# Nanobody variants against ribosomal protein S25

The target is 40S ribosomal protein S25 from Lotharella.

Target sequence: MVSKKSTRKITNLNTTFSKKISNLSPMIKNDILKEIKLKKVFTSLSISCLLNIKHSIILHIIEKLMFEKHLILIQYSTKEKFYILINPDII

Starting nanobody, numbered sequentially along the chain: QVQLVETGGGLVQAGGSLRLSCAASGNGVSLAVFGWFRQAPGKQRELVAAITSDGDPVYADSVKGRFTISRDNTKGSVYLQMNSLKPEDTAVYYCAAFLYSDSGKQESYWGRGTQVTVSS

In silico complex, binder last:
Amino acid sequence: MVSKKSTRKITNLNTTFSKKISNLSPMIKNDILKEIKLKKVFTSLSISCLLNIKHSIILHIIEKLMFEKHLILIQYSTKEKFYILINPDII
Amino acid sequence: QVQLVETGGGLVQAGGSLRLSCAASGNGVSLAVFGWFRQAPGKQRELVAAITSDGDPVYADSVKGRFTISRDNTKGSVYLQMNSLKPEDTAVYYCAAFLYSDSGKQESYWGRGTQVTVSS
């Protein structure tokens, strides 16, 4: 059953973040999401280095996941941001 | 809006065990991610363990196999069972909660911490 609950999101955010996400190769996007699902706790650099994917691409995916509340950000030092996957329905 | 109170810290011999408890109260605690963090003197605060609202735990490598995080949503409590304690586990341990507010912004809440001292 396809969900039709997205009308609230359509007006303001779909034009910006959807374009950024939709411009990514589906294979690269899927690899990133798969690794995030496996790790559950990660840094943006750890995913970038593991997959050999440009860090800016990883950051764009993380921004989308944060907006959709799939991740929790933990920042407990000036140098490190950790993310925890709280909603695994990302693939 | 969330209050966190840690208990169970103390002095223990190396090889011993302690159980930390965190009493969480406030709006949204059942949906929160909880974590235990620690900070030794002169060091940065570090993640020890975290647990999602569904009860899915994650651990720092330094504590895997020795520490167990758990939660009881009916009591609003989070626990850290610490076994095989080492002097390097000596730190102030903090309970933290992470959740999204009604406005959609992520919020974080921290307890005051409880001292754990492991003597050699």

All structures and outcomes here are computed predictions, and none has been checked by experiment.

1. What does Tyr100Val, in the nanobody's CDR3, do to the starting design? Result: Predicted affinity falls. Tyr100 lies against the target's Lys69 and Ile72 and hydrogen bonds to the backbone of Leu71, whereas the valine variant cannot be placed reliably on the target. Valine is much shorter and has no hydroxyl, so it probably supplies neither the reach nor the hydrogen bond. The starting design is kept.

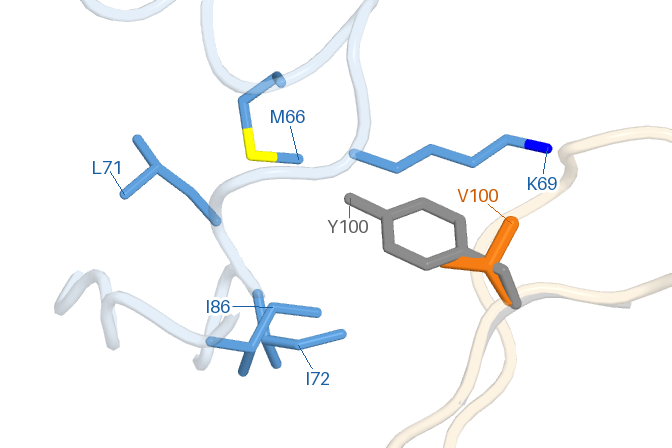
Tyr100Val near the target's Lys69, Leu71 and Ile72, with the old side chain in gray, the new one in orange and target residues in blue. In every panel, a dashed line is a polar contact in that particular model; only those that persist from model to model count as bonds in the text.

2. How does the starting design respond to Glu107Pro, also in CDR3? Result: It ranks far lower, and the swap is dropped. Glu107 has no steady contact with the target, so lost contacts do not explain why the variant's placement becomes uncertain. Proline restricts the backbone and lacks an amide hydrogen, which may disturb the neighboring Gln106, a residue that hydrogen bonds to the backbone of the target's Leu73.

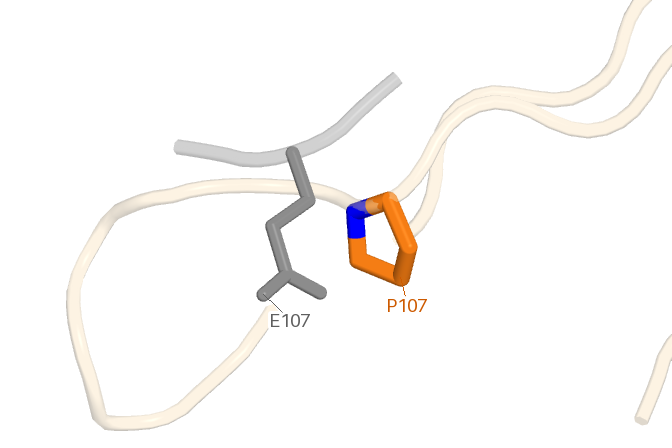
Glu107Pro, with no target residue close enough to be drawn.

3. What happens when the CDR3 swaps Phe98Ile and Gly104Glu are made together? Result: Predicted affinity falls, so neither is kept. Phe98 rests on the target's Ile72 and Ile74, two hydrophobic strand residues, while Gly104 only grazes Lys69. The variant has no dependable modelled position. Isoleucine may cover the strand less well than a flat ring, or glutamate may stiffen the loop, but the two effects cannot be separated here.

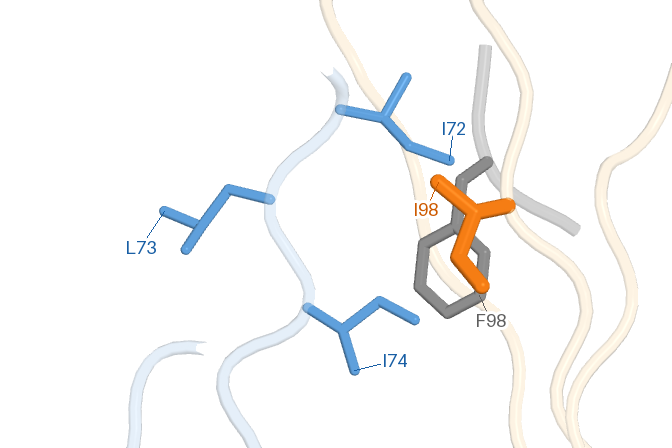
Phe98Ile beside the target's Ile72, Leu73 and Ile74.

4. How do Asp56Ser and Val58Tyr, both in CDR2, fare as a pair? Result: The variant ranks higher and becomes the best design so far. Asp56 forms a salt bridge with the target's Lys40, which Ser56 replaces with a hydrogen bond. Tyr58 meets the target's Val41, as Val58 does, and in CDR1 the nanobody's Val33 trades a contact with Ile86 for one with Ile72. The broader ring may cover Val41 better, though neither swap can claim the gain alone. The salt bridge is evidently dispensable in this combination.

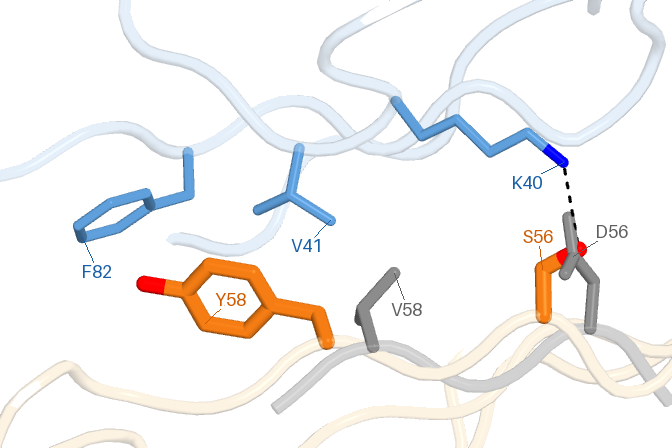
Val58Tyr and Asp56Ser near the target's Lys40, Val41 and Phe82.

5. With Ser56 and Tyr58 in place, what follows from Val33Ile in CDR1 and Phe98Val in CDR3? Result: Predicted affinity falls sharply, and both swaps are discarded. In the best design so far, Val33 touches the target's Ile72 and Ile84, and Phe98 covers Ile72 and Ile74. The variant does not settle into a trustworthy arrangement. Both new side chains are hydrophobic, which suggests that shape matters on this surface too, although either swap could be responsible.

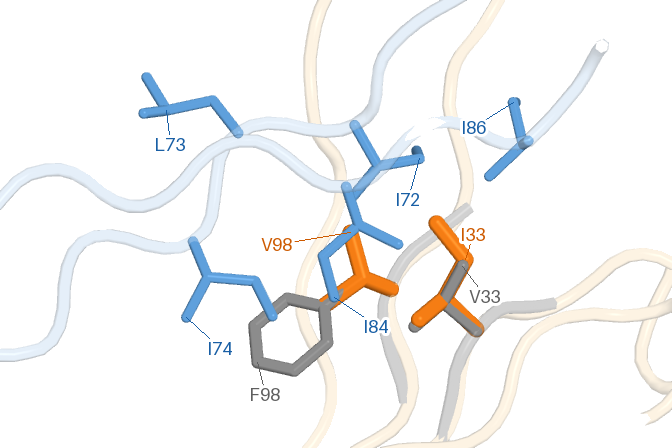
Val33Ile and Phe98Val among the target's Ile72, Ile74, Ile84 and Ile86.

6. What is the effect of Leu99Met in CDR3? Result: The ranking is essentially unchanged, and Leu99 stays. Leucine and methionine each only brush the target's Ile72. Position 99 seems to contribute little to the interface, so exchanging one hydrophobic side chain for another of similar size has little to alter.

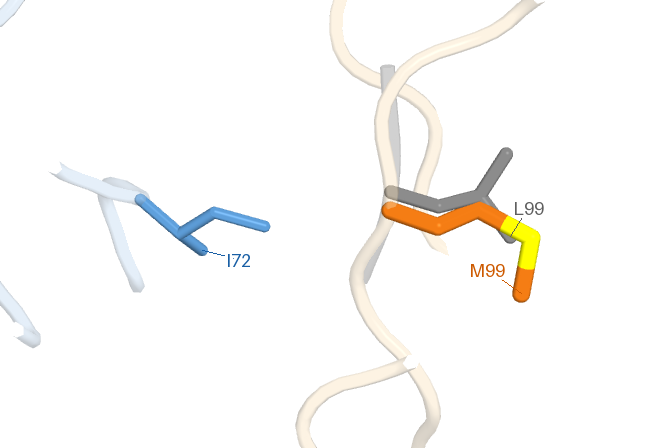
Leu99Met near the target's Ile72.

7. Where does the CDR3 combination of Phe98Pro and Gly104Ala rank? Result: Far lower than the best design so far, which is retained. The nanobody gives up the ring that lies over the target's Ile72 and Ile74, and its position on the target becomes unclear. Proline offers less surface and could also distort the base of the loop. Gly104 has only a glancing contact with the target's Lys69, but a cost from alanine there cannot be excluded.

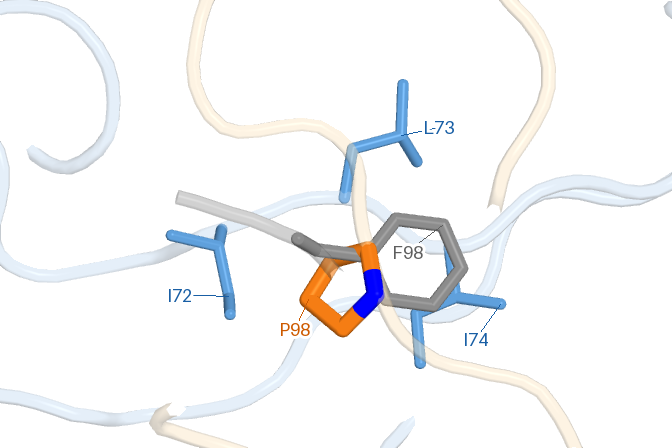
Phe98Pro beside the target's Ile72, Leu73 and Ile74.

8. What comes of Ser56Glu together with Tyr58Met in CDR2? Result: Predicted affinity falls, so Ser56 and Tyr58 remain. Glu56 replaces serine's hydrogen bond to the target's Lys40 with packing and a salt bridge. Met58 reaches Lys40 and Ile84 as well as Val41, and the nanobody's Val33 shifts from Ile72 back to Ile86. These added contacts do not account for the decline. One possibility is that two long, flexible side chains cost more to hold in place than their contacts repay.

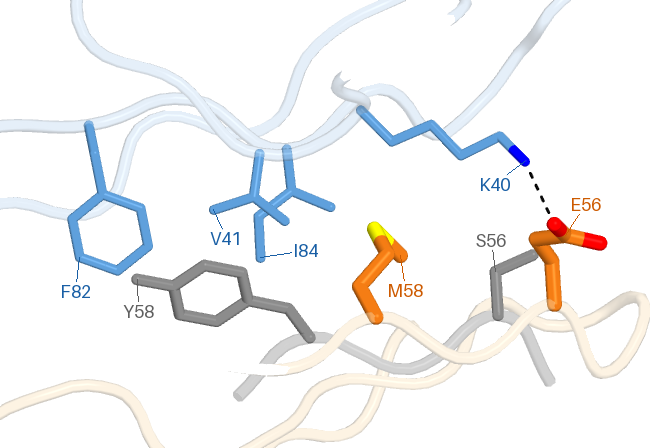
Tyr58Met and Ser56Glu near the target's Lys40, Val41, Phe82 and Ile84.

9. How does Asp54Asn, in CDR2, change the prediction? Result: Predicted affinity rises sharply, making this the best design so far. Asp54 has no steady partner, but Asn54 sits against the target's Pro88 and Asp89 and hydrogen bonds to Asp89. The likely reason is that a negative charge, unwelcome beside another aspartate, gives way to a neutral hydrogen bond donor of nearly the same shape. The wider interface adjusts as well: the nanobody's Thr52 gains Lys40 and Pro88, Leu47 moves from Tyr76 to Val41, Val33 loses Ile72, and Phe37 loses Ile74.

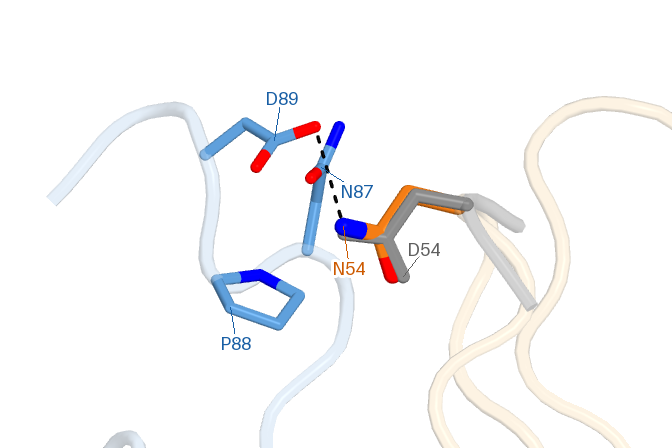
Asp54Asn beside the target's Asn87, Pro88 and Asp89.

10. With Asn54 carried forward, what does Leu99Phe in CDR3 do? Result: Predicted affinity holds about level, and the swap is not adopted. The ring makes the same marginal contact with the target's Ile72 as leucine. The nanobody's neighboring Tyr100 adds a contact with Leu71, to no clear benefit. Extra hydrophobic bulk at position 99 apparently finds little to cover.

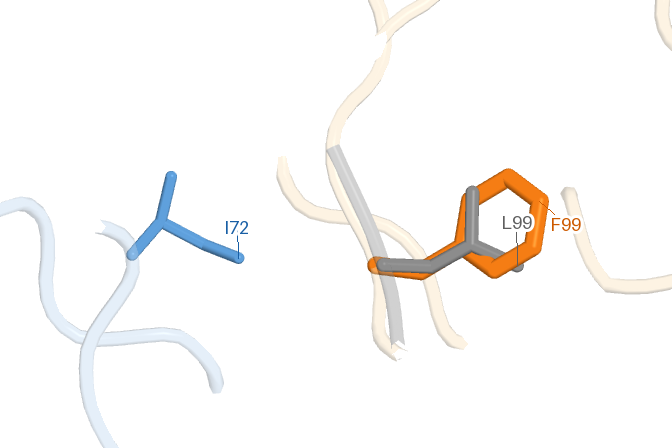
Leu99Phe near the target's Ile72.

11. How does Tyr58Phe, in CDR2, compare with the best design so far? Result: It ranks about the same, and Tyr58 is retained. Both rings lie against the target's Val41. Since the swap removes only the hydroxyl, it suggests that whatever tyrosine contributes here comes from its ring.

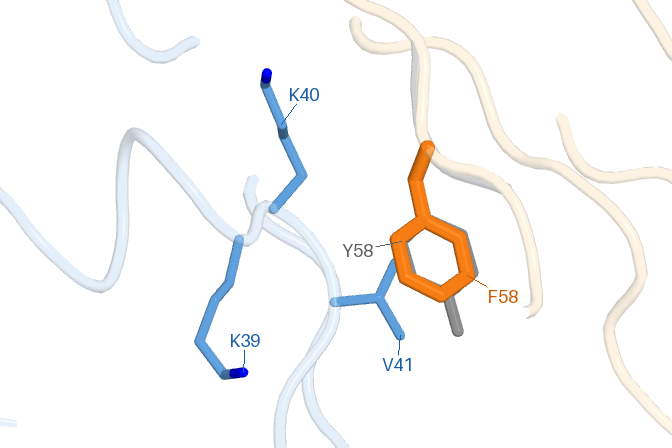
Tyr58Phe near the target's Lys39, Lys40 and Val41.

12. What is predicted for Val33Asp in CDR1? Result: A steep fall in affinity, so Val33 stays. Valine now nestles against the target's Ile84 and Ile86, and with aspartate in its place no reliable arrangement emerges. Burying a carboxylate between these isoleucines would strip it of water without offering a charged partner, which plausibly explains the size of the loss.

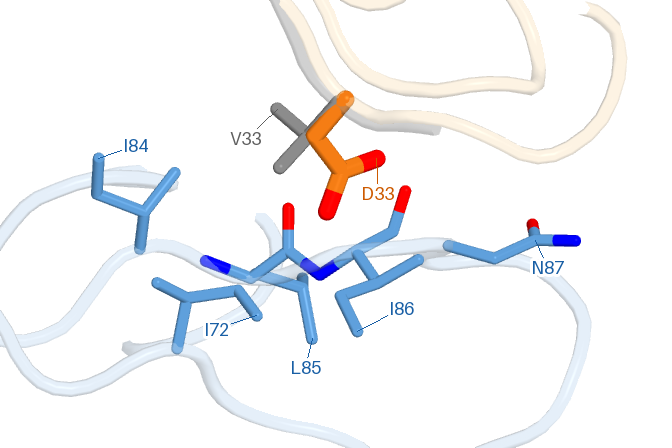
Val33Asp among the target's Ile72, Ile84 and Ile86.

13. How does the nanobody fare with Asn54Thr in CDR2 and Leu99Trp in CDR3? Result: It ranks lower, and neither swap is carried forward. Thr54 only skims the target's Asn87, Pro88 and Asp89, without the hydrogen bond that Asn54 makes to Asp89. Trp99, like leucine, has just a faint contact with Ile72. The shorter reach of threonine is the likelier cause, given how little earlier swaps at position 99 mattered, but tryptophan is not tested alone.

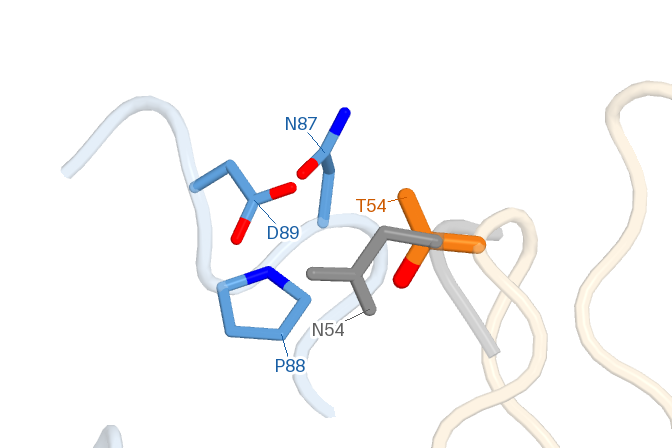
Asn54Thr beside the target's Asn87, Pro88 and Asp89.

14. What is the outcome of Phe98Asn with Tyr100Phe in CDR3? Result: Predicted affinity falls a long way, and both are set aside. At this stage Phe98 spans the target's Ile72, Ile74 and Ile84, while Tyr100 meets Lys69, Ile72 and Ile86 and hydrogen bonds to the Leu71 backbone. The variant cannot be positioned with any certainty. Asparagine brings a polar group to a hydrophobic patch and phenylalanine lacks tyrosine's hydroxyl, so either or both could do the damage.

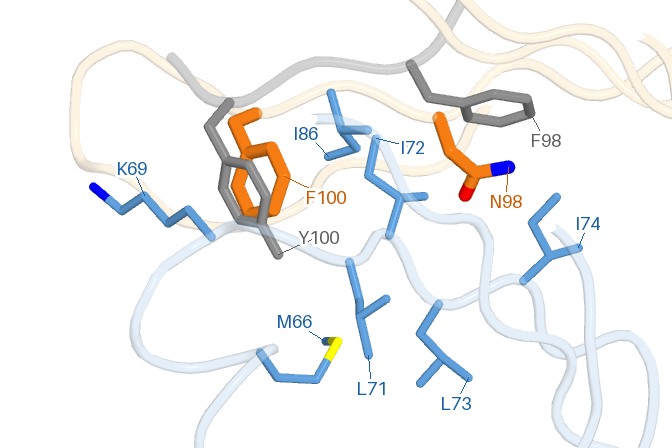
Tyr100Phe and Phe98Asn near the target's Lys69, Leu71, Ile72, Ile74 and Ile86.

15. What happens with Tyr58Thr in CDR2 and Phe98Met in CDR3? Result: The variant ranks far lower and is not kept. Thr58 still touches the target's Val41, and Met98 keeps Ile72 and Ile74 but misses Ile84. The nanobody's Thr52 loses Lys40 and Pro88, and its Ser53 loses a backbone-to-backbone hydrogen bond with Ile86. New framework contacts, Phe37 with the target's Ile74 and Arg45 with Tyr76, do not compensate. Removing both rings seems to loosen the hold of CDR2, though the share of each swap is unknown.

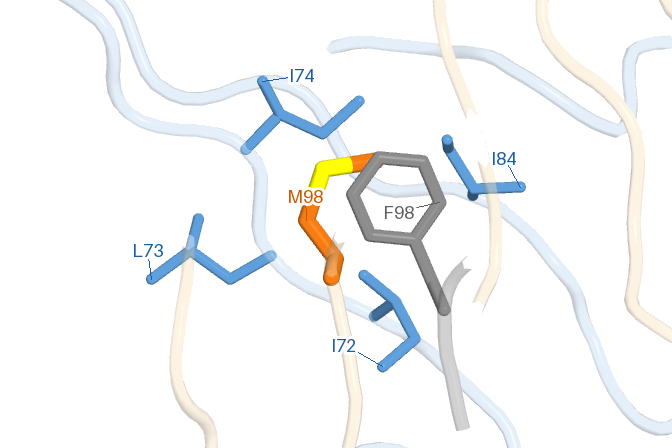
Phe98Met near the target's Ile72, Ile74 and Ile84.

16. What does Phe98His, in CDR3, do as a single swap? Result: Predicted affinity falls steeply, so Phe98 stays. His98 touches the target's Ile72 and Ile74 but not Ile84. The nanobody's Phe37 picks up Ile74, while Asn54 loses its packing against Asp89. This variant isolates position 98 and shows that merely having a ring is not enough. Histidine is probably too small and polar for the isoleucine patch, and the earlier variants at this position are consistent with a need for a broad, nonpolar face.

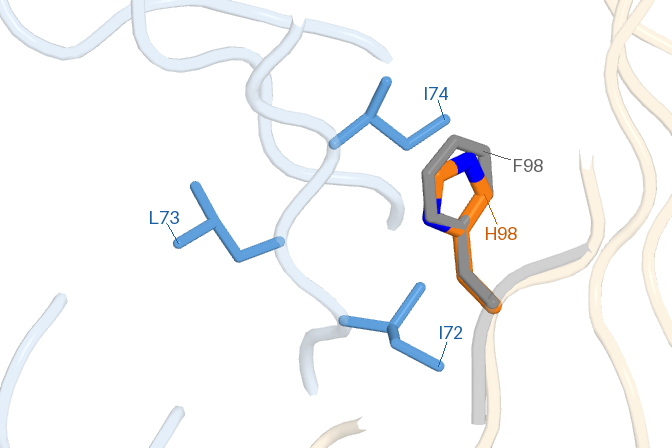
Phe98His beside the target's Ile72, Leu73 and Ile74.

17. How do Thr52Ala in CDR2 and Ser108Gly in CDR3 perform together? Result: Predicted affinity rises, and both swaps are kept. Ala52 retains threonine's contact with the target's Pro88 and gives up Lys40, which the nanobody's Ser56 now lies against. Neither serine nor glycine at position 108 steadily touches the target. In the framework, Phe37 leaves the target's Tyr76, while Gln44 moves against it and the backbone of Arg45 hydrogen bonds to it. A smaller residue at 52 or a more flexible one at 108 may let the nanobody settle better, but the credit cannot be divided.

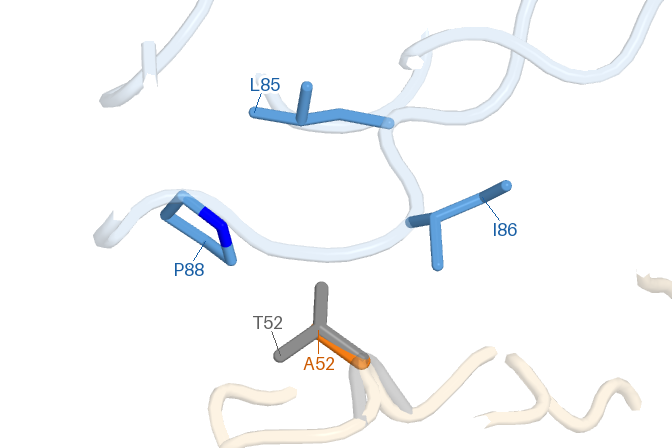
Thr52Ala near the target's Leu85, Ile86 and Pro88.

The best design overall is variant 17, which carries Thr52Ala, Asp54Asn, Asp56Ser, Val58Tyr and Ser108Gly. It ranks far higher than the starting nanobody, and its interface is predicted with confidence.

Final sequence: QVQLVETGGGLVQAGGSLRLSCAASGNGVSLAVFGWFRQAPGKQRELVAAIASNGSPYYADSVKGRFTISRDNTKGSVYLQMNSLKPEDTAVYYCAAFLYSDSGKQEGYWGRGTQVTVSS

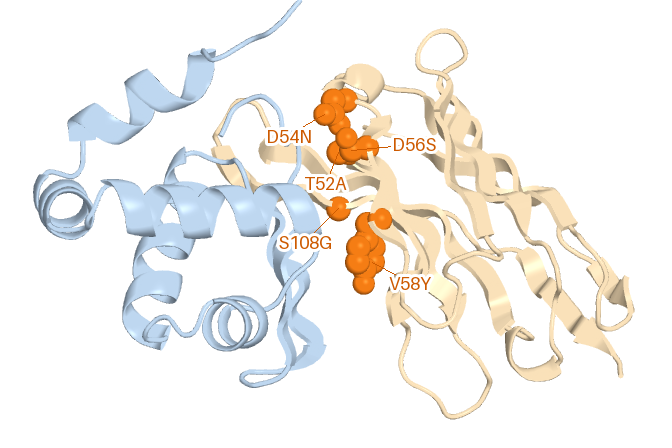
The final complex, with the target in pale blue, the nanobody in pale orange and side chains that differ from the start as orange spheres.

What does this target want from a binder? The predictions favor close, nonpolar cover of its Ile72, Ile74, Ile84 and Ile86, supplied by the nanobody's Phe98, Tyr100 and Val33. Position 98 does best with phenylalanine, position 100 with a long aromatic side chain that can hydrogen bond, and position 33 with a small hydrophobic one. Hydrogen bonds to the target's backbone surround this core, from Tyr100 to Leu71, Gln106 to Leu73 and Ser53 to Ile86. The framework extends the contact, with Phe37 and Leu47 on the target's Phe82 and Gln44 and Arg45 at Tyr76.

In CDR2, the clearest predicted gain comes from asparagine at 54, a neutral donor that reaches the target's Asp89. The predictions also favor a ring at 58 against Val41, with or without a hydroxyl, and small residues at 52 and 56, although these preferences rest on paired swaps, as does glycine at 108. Position 99 accepts leucine, methionine or phenylalanine about equally. The predictions argue against aspartate at 33 or 54, smaller or polar residues at 98, valine at 100 and proline at 107, and they give no reason to pursue a salt bridge with the target's Lys40.